# Nanobody edits against a HicB family protein

A phenylalanine in a target loop is the landmark of this site on a HicB family protein from Peribacillus deserti. Beside it lie short strands and a helical face mixing hydrophobic and acidic side chains. The binder is a 112-residue nanobody, numbered sequentially rather than by an antibody scheme.

Target: MGGEQMPFYQFYALVEPREDAFFVKFPDIKSCFAEGKTRTEAVTLAEDTLGAYLSFCEDERTEIPEPSSESDIEVIQGTSLVQVQVNTDQYKGRTP

Starting nanobody: EVQLVESGGGLVQAGGSLRLSCVASGITLSRFSLAWYRQPPGNERDWVATIIFELGFYADSVKGRFTVSRDNAKNTLYLQMNSLEPEDTATYYCWDYENDIWGQGTLVTVSS

Co-folded model of the target and the binder:
Amino acid sequence: MGGEQMPFYQFYALVEPREDAFFVKFPDIKSCFAEGKTRTEAVTLAEDTLGAYLSFCEDERTEIPEPSSESDIEVIQGTSLVQVQVNTDQYKGRTP
Amino acid sequence: EVQLVESGGGLVQAGGSLRLSCVASGITLSRFSLAWYRQPPGNERDWVATIIFELGFYADSVKGRFTVSRDNAKNTLYLQMNSLEPEDTATYYCWDYENDIWGQGTLVTVSS
Repeated sequence: MGGEQMPFYQFYALVEPREDAFFVKFPDIKSCFAEGKTRTEAVTLAEDTLGAYLSFCEDERTEIPEPSSESDIEVIQGTSLVQVQVNTDQYKGRTP
Repeated sequence: EVQLVESGGGLVQAGGSLRLSCVASGITLSRFSLAWYRQPPGNERDWVATIIFELGFYADSVKGRFTVSRDNAKNTLYLQMNSLEPEDTATYYCWDYENDIWGQGTLVTVSS
């Protein structure tokens, strides 16, 4: 039998600066976003929202899209790209 | 017509509490990213809280004082606001991110 599985996902996120905040969205995951007063805070929250969402997709057996490569993502001026990695095992136990 | 309608705003003294509701009609609220934002007078909208399924995430300025929740049977998103401060004075909006629909807002005024 195999050992423990630790399913990992990597998705690119776009970080958009706002007047006094940072907004983070995922080109491949339309249901996830985050916002925070600092870039670090916003990206940390984005990791958590993505992890919660993907864990729920696994529990519901909803299809999870394939992550886009960096070259497939349009980055408009003023935004930046960051790779977000999550381990959905950290969110297990929230099964409905 | 698809609408989100906020209610529960009003005038409250500092230290008080209010519970806001956001009721959807013509659409079922997303099971995922539902959010509360607020717009203080003369300022931009600020993020307050997001709920994904049953997990709440909060801006530092409201953490420990505000609680976001939902009742899917009533197609309603809630924001419980405790220990209110004058700085919480704003128009509060709900947002269904996946469906990209905003409510019209409900005004909260916190007096000292």

All structures and binding changes here are computed predictions, not observations. Each round edits the working design, meaning the best one so far.

## 1. S33I

Should S33I be adopted, the target is predicted to be held more weakly. In CDR1, binder Ser33 lies against target Phe33 and hydrogen-bonds to the backbone of target Ser31. Isoleucine keeps the ring contact but has no hydroxyl, and the missing bond probably explains the loss. Serine stays.

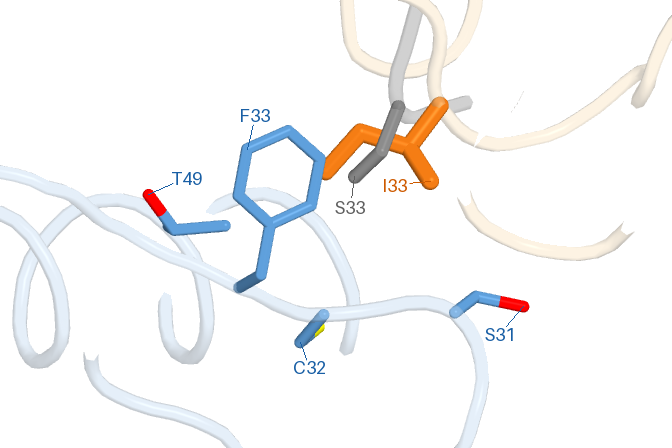
S33I near target Ser31 and Phe33, with the old side chain gray, the new one orange and target residues blue. These views use one predicted model apiece and draw its polar contacts as dashes; some don't hold up in repeat predictions, and the text doesn't count them.

## 2. F53L

The predicted effect of F53L on binding is favorable. At this CDR2 position, phenylalanine and leucine both rest on Phe56 of the target helix. Binder Ala35 also gains contact with target Phe33, suggesting that the smaller hydrophobic side chain lets the nanobody seat better. F53L enters the working design.

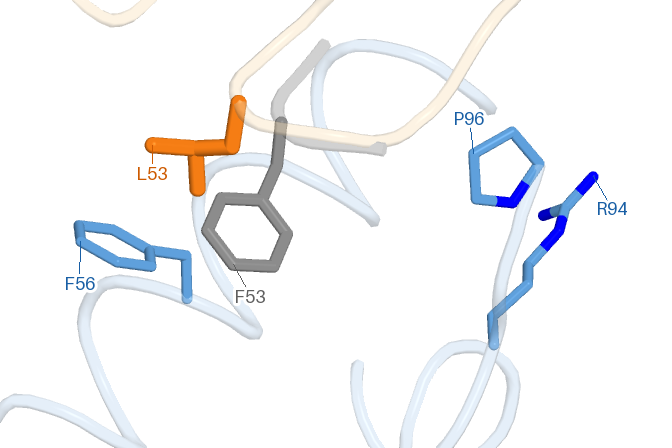
F53L with target Phe56, Arg94 and Pro96.

## 3. R31K

With R31K, binding is likely on par with the working design. Arg31 of CDR1 now only grazes target Phe56, and lysine keeps the charge but finds no stable partner. There seems to be little to lose here, and arginine stays.

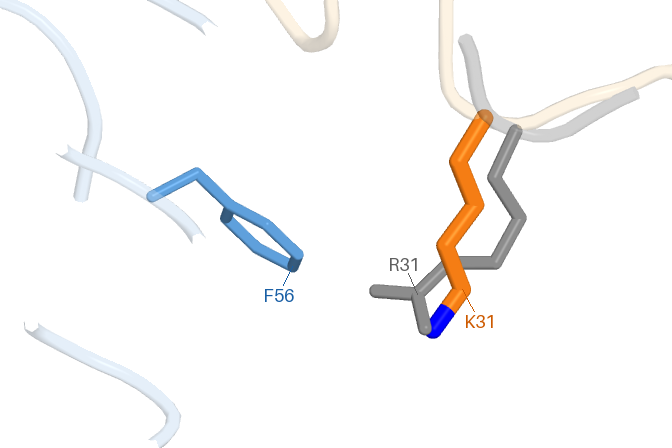
R31K beside target Phe56.

## 4. A35F

Set against the working design, the A35F variant is predicted to bind far more weakly. The methyl group of CDR1 Ala35 meets target Phe33, whereas the phenylalanine variant cannot be placed reliably on the target. There is probably no room for another ring, so alanine stays.

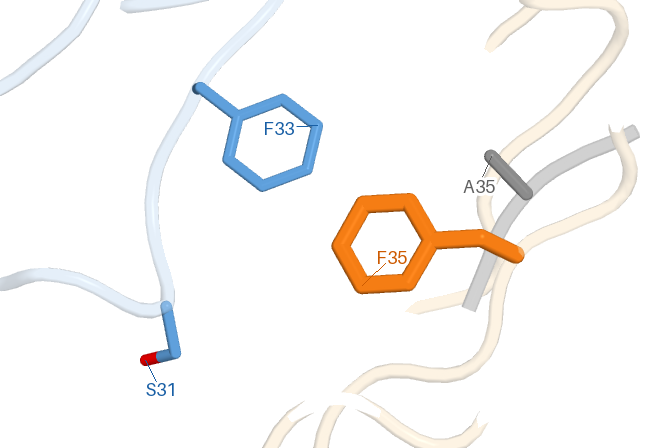
A35F with target Ser31 and Phe33.

## 5. L55E

If L55E is adopted, the predicted hold on the target is far weaker. Leu55 of CDR2 leans on target Arg94, and glutamate keeps that contact while adding a salt bridge. The contacts alone do not explain the loss, though stripping water from a carboxylate may cost more than the bridge repays. Leucine stays.

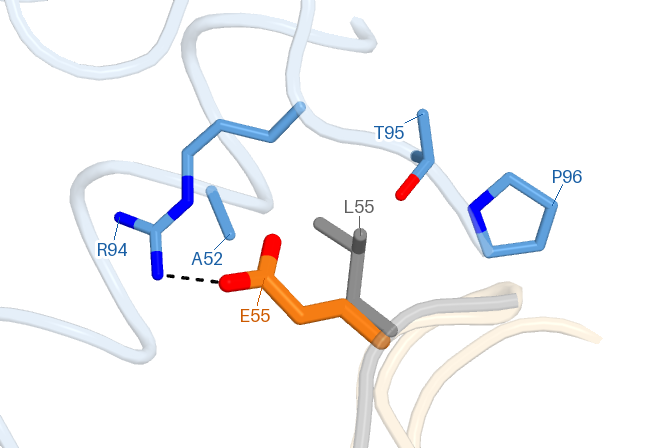
L55E with target Ala52, Arg94, Thr95 and Pro96.

## 6. R31H

The computed effect of R31H is detrimental. Histidine brushes target Phe56 just as binder Arg31 does, so the contacts offer no explanation. Since lysine is tolerated, a long, positively charged side chain may suit this CDR1 position. The edit is dropped.

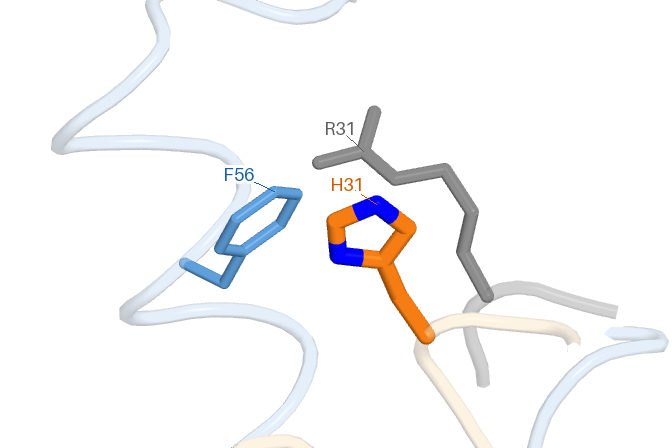
R31H beside target Phe56.

## 7. A35V

A35V likely leaves the binder far looser than the working design. Valine still meets target Phe33, but contacts shift elsewhere: binder Trp47, Phe57 and Tyr97 lose target Glu35, Thr49 and Cys32, respectively, while binder Arg31 and Ile52 gain against the helix. As with phenylalanine, bulk at binder position 35 seems to disturb the fit. Alanine stays.

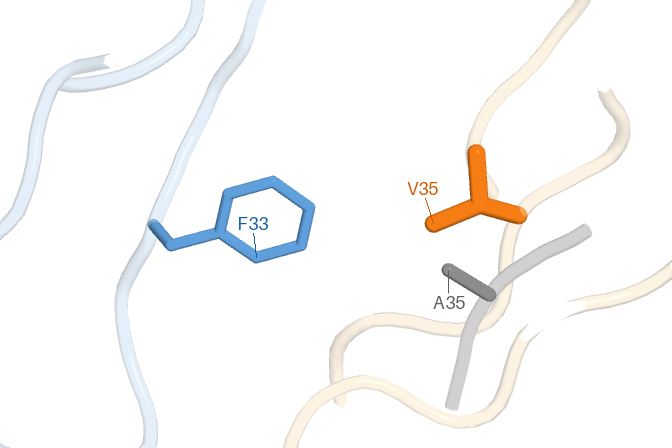
A35V against target Phe33.

## 8. R31K+E54G+F57H

Compared with the working design, R31K+E54G+F57H is predicted to bind more weakly. Binder Lys31 settles on target Phe56, while in CDR2, Gly54 gives up the glutamate's faint touch on target Pro96. Binder His57 meets target Leu45 instead of Asp48 and Thr49, and the framework salt bridge from Asp46 to target Lys37 disappears. No single edit can be blamed, and none is kept.

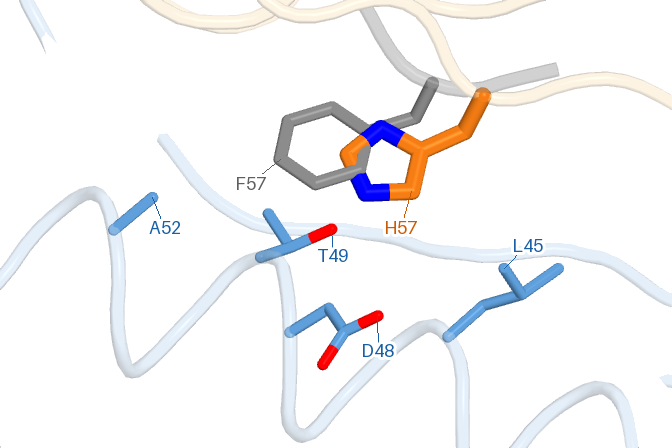
F57H with target Leu45, Asp48, Thr49 and Ala52.

## 9. F32S+L55I+F57Y

Should F32S+L55I+F57Y be adopted, the target is expected to be held far more weakly. Phe32 of CDR1 spans target Ser31, Tyr53 and Phe56, and serine holds none of them. Binder Ile55 leaves target Arg94 and only skims Ala52, while binder Tyr57 gains a hydrogen bond to target Asp48. Losing the aromatic packing is a plausible cause, though it is not isolated. All are dropped.

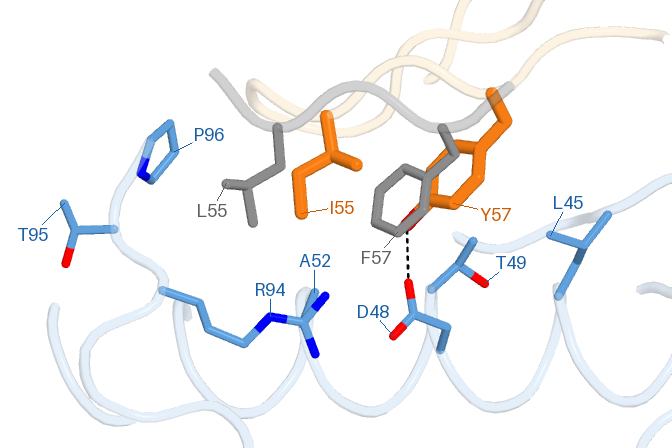
F57Y and L55I with target Leu45, Asp48, Thr49, Ala52 and Arg94.

## 10. R31K+L55R+Y97F

The predicted effect of R31K+L55R+Y97F is strongly detrimental. Binder Lys31 has no lasting contact, and Arg55 puts a positive charge beside target Arg94. In CDR3, removing the Tyr97 hydroxyl keeps target Phe23, Lys30 and Phe33 in reach but loses Ser31 and Cys32. R31K is neutral alone, so repulsion and reduced loop contact are the likelier causes. Nothing carries forward.

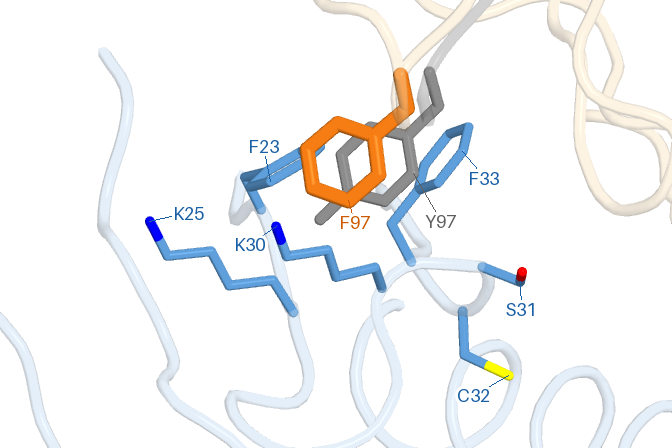
Y97F with target Phe23, Lys30, Ser31, Cys32 and Phe33.

## 11. F32Y

With F32Y, the binder is likely looser than the working design. The CDR1 ring keeps target Ser31 and Tyr53 but loses Phe56, and binder Tyr97 slips off target Ser31 and Cys32. The added hydroxyl may nudge the ring out of a snug aromatic fit. Phenylalanine stays.

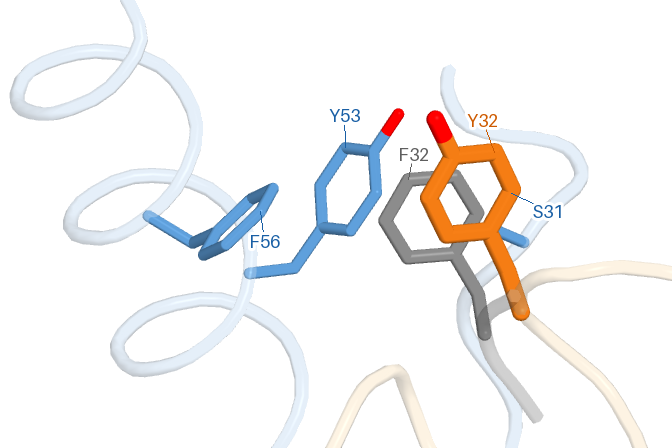
F32Y with target Ser31, Tyr53 and Phe56.

## 12. E54G+G56A+F57H

Relative to the working design, E54G+G56A+F57H is predicted to bind far more tightly. Binder His57 lies against target Leu45 and Asp48 and hydrogen-bonds to the aspartate, a natural partner for imidazole. Gly54 stays at the fringe of target Pro96, and Ala56, like the glycine before it, has no stable contact. Binder Leu55 moves to target Asp48 and Glu98 gains target Lys30, although the Asp46 salt bridge goes.

Round 8 shares E54G and F57H, yet lacks the hydrogen bond and fares worse. Binder Ala56 may therefore shape CDR2 so that histidine can reach, but that round also carries R31K, and G56A is never tested alone. The whole set enters the working design.

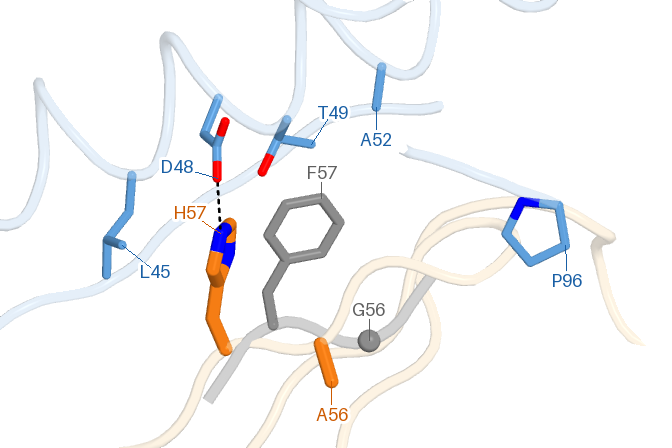
F57H and G56A with target Leu45, Asp48, Thr49, Ala52 and Pro96.

## 13. F32W+S33R+E98S

If F32W+S33R+E98S is adopted, the predicted hold is far weaker. No dependable complex emerges. The edits enlarge CDR1 side chains that fit against target Ser31, Phe33, Tyr53 and Phe56, and remove the CDR3 glutamate that forms a salt bridge with target Lys30 and a hydrogen bond with Ser31. Crowding and lost polar bonds could both contribute. None is kept.

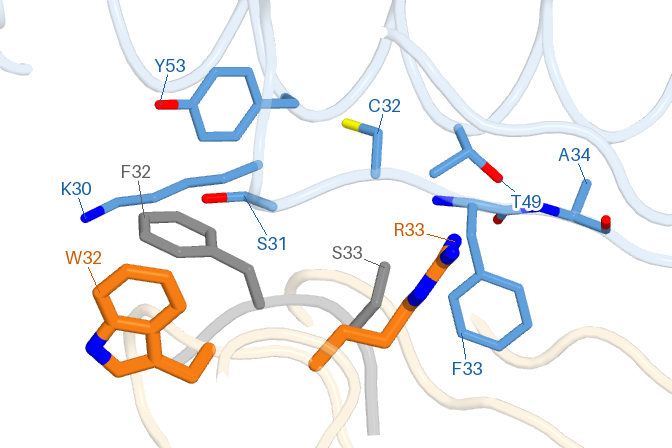
S33R and F32W laid onto the earlier design's pose, near target Ser31, Phe33 and Tyr53.

## 14. Y97W

The modelled effect of Y97W on binding is strongly detrimental. Binder Tyr97 lines the target loop from Lys30 to Phe33. Tryptophan reaches target Phe23 and Lys25 and hydrogen-bonds to the Lys30 backbone, but it loses Cys32, and binder Glu98 loses its salt bridge to Lys30. The larger ring seems to gain contacts at its neighbor's expense. Tyrosine stays.

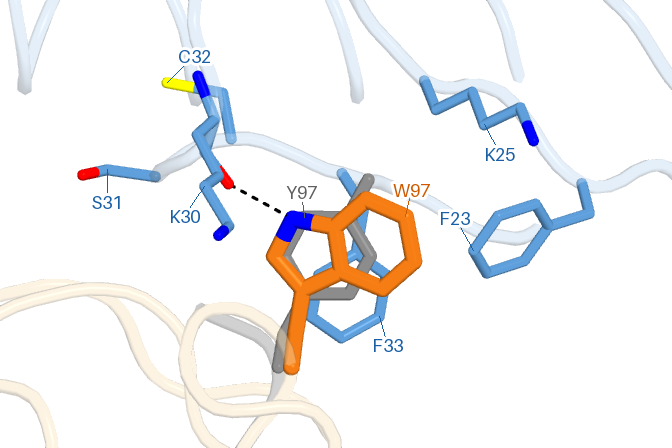
Y97W with target Phe23, Lys25 and the loop from Lys30 to Phe33.

## 15. T50P+L55Y+Y97N

T50P+L55Y+Y97N likely makes the binder far looser, and its placement on the target is uncertain. In the working design, Thr50 of CDR2 touches target Phe33, Leu55 touches target Asp48, and Tyr97 covers the target loop. Proline may distort the backbone, tyrosine adds bulk and asparagine removes a ring, but their effects cannot be separated. All are dropped.

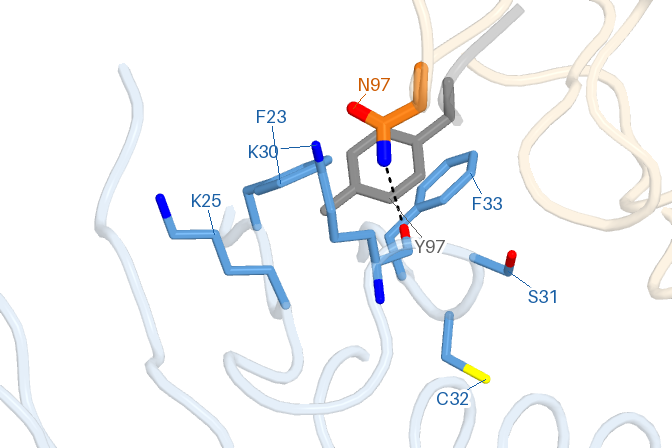
Y97N with target Phe23, Lys25 and the loop from Lys30 to Phe33.

## 16. L55N+H57M+E98D

Against the working design, L55N+H57M+E98D is predicted to bind far more weakly. Binder Asn55 trades target Asp48 for Ala52 and a hydrogen bond to Arg94. Met57 keeps target Leu45 but loses Asp48, and the shorter Asp98 keeps target Ser31 but loses the Lys30 salt bridge. Binder Ala35 and Tyr97 also shed loop contacts. These losses together probably outweigh the new bond, and nothing is kept.

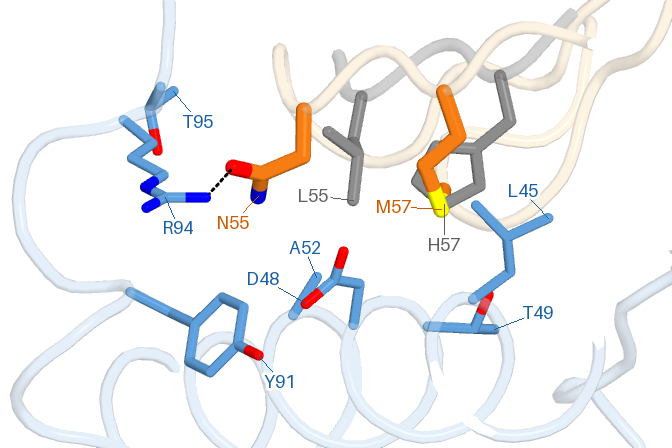
H57M and L55N with target Leu45, Asp48, Ala52 and Arg94.

## 17. F32V+Y97I+E98Q

Should F32V+Y97I+E98Q be adopted, the target is expected to be held far more weakly. No reliable binding arrangement is found. Smaller branched side chains replace the binder rings facing the target's helix and loop, and glutamine removes the charge paired with target Lys30. Any of these could matter, and the working design stands.

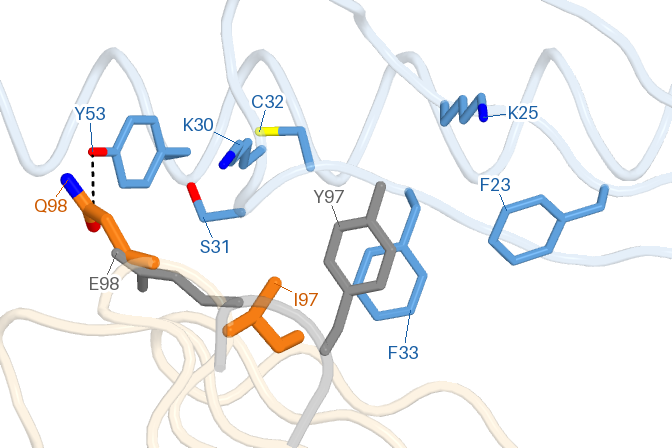
Y97I and E98Q with target Phe23, Lys30, Ser31, Cys32 and Phe33.

## What the predictions favor

The best design carries F53L+E54G+G56A+F57H. It has a confidently modelled interface and is predicted to bind far more tightly than the starting nanobody.

Final nanobody: EVQLVESGGGLVQAGGSLRLSCVASGITLSRFSLAWYRQPPGNERDWVATIILGLAHYADSVKGRFTVSRDNAKNTLYLQMNSLEPEDTATYYCWDYENDIWGQGTLVTVSS

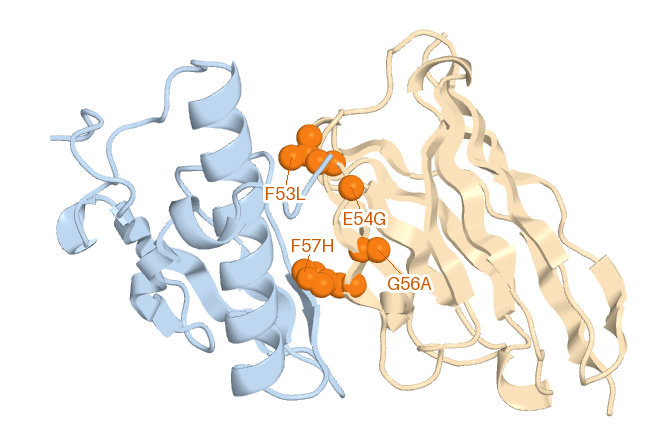
The whole final complex, with the target pale blue, the binder pale orange and side chains that differ from the start as orange spheres.

Around target Phe33, the predictions favor a close fit: a small hydroxyl at binder position 33 to bond with the Ser31 backbone, alanine at 35 and tyrosine at 97. Beside these, binder Glu98 has the length and charge to pair with target Lys30. Binder Trp95, Tyr37 and Trp47 also cover the site, but are never varied.

Along the target helix, the predictions favor phenylalanine at binder position 32 and leucine at 53, both against target Phe56. They also favor leucine at 55, and histidine at 57 bonded to target Asp48, the latter only in the company of binder Gly54 and Ala56. Binder position 31 accepts arginine or lysine.

The edits to avoid add bulk at binder positions 33, 35 or 97, put a hydroxyl on the ring at 32, or place charge at 55. A new salt bridge or hydrogen bond does not by itself improve predicted binding, especially when it disturbs the existing fit around the target loop.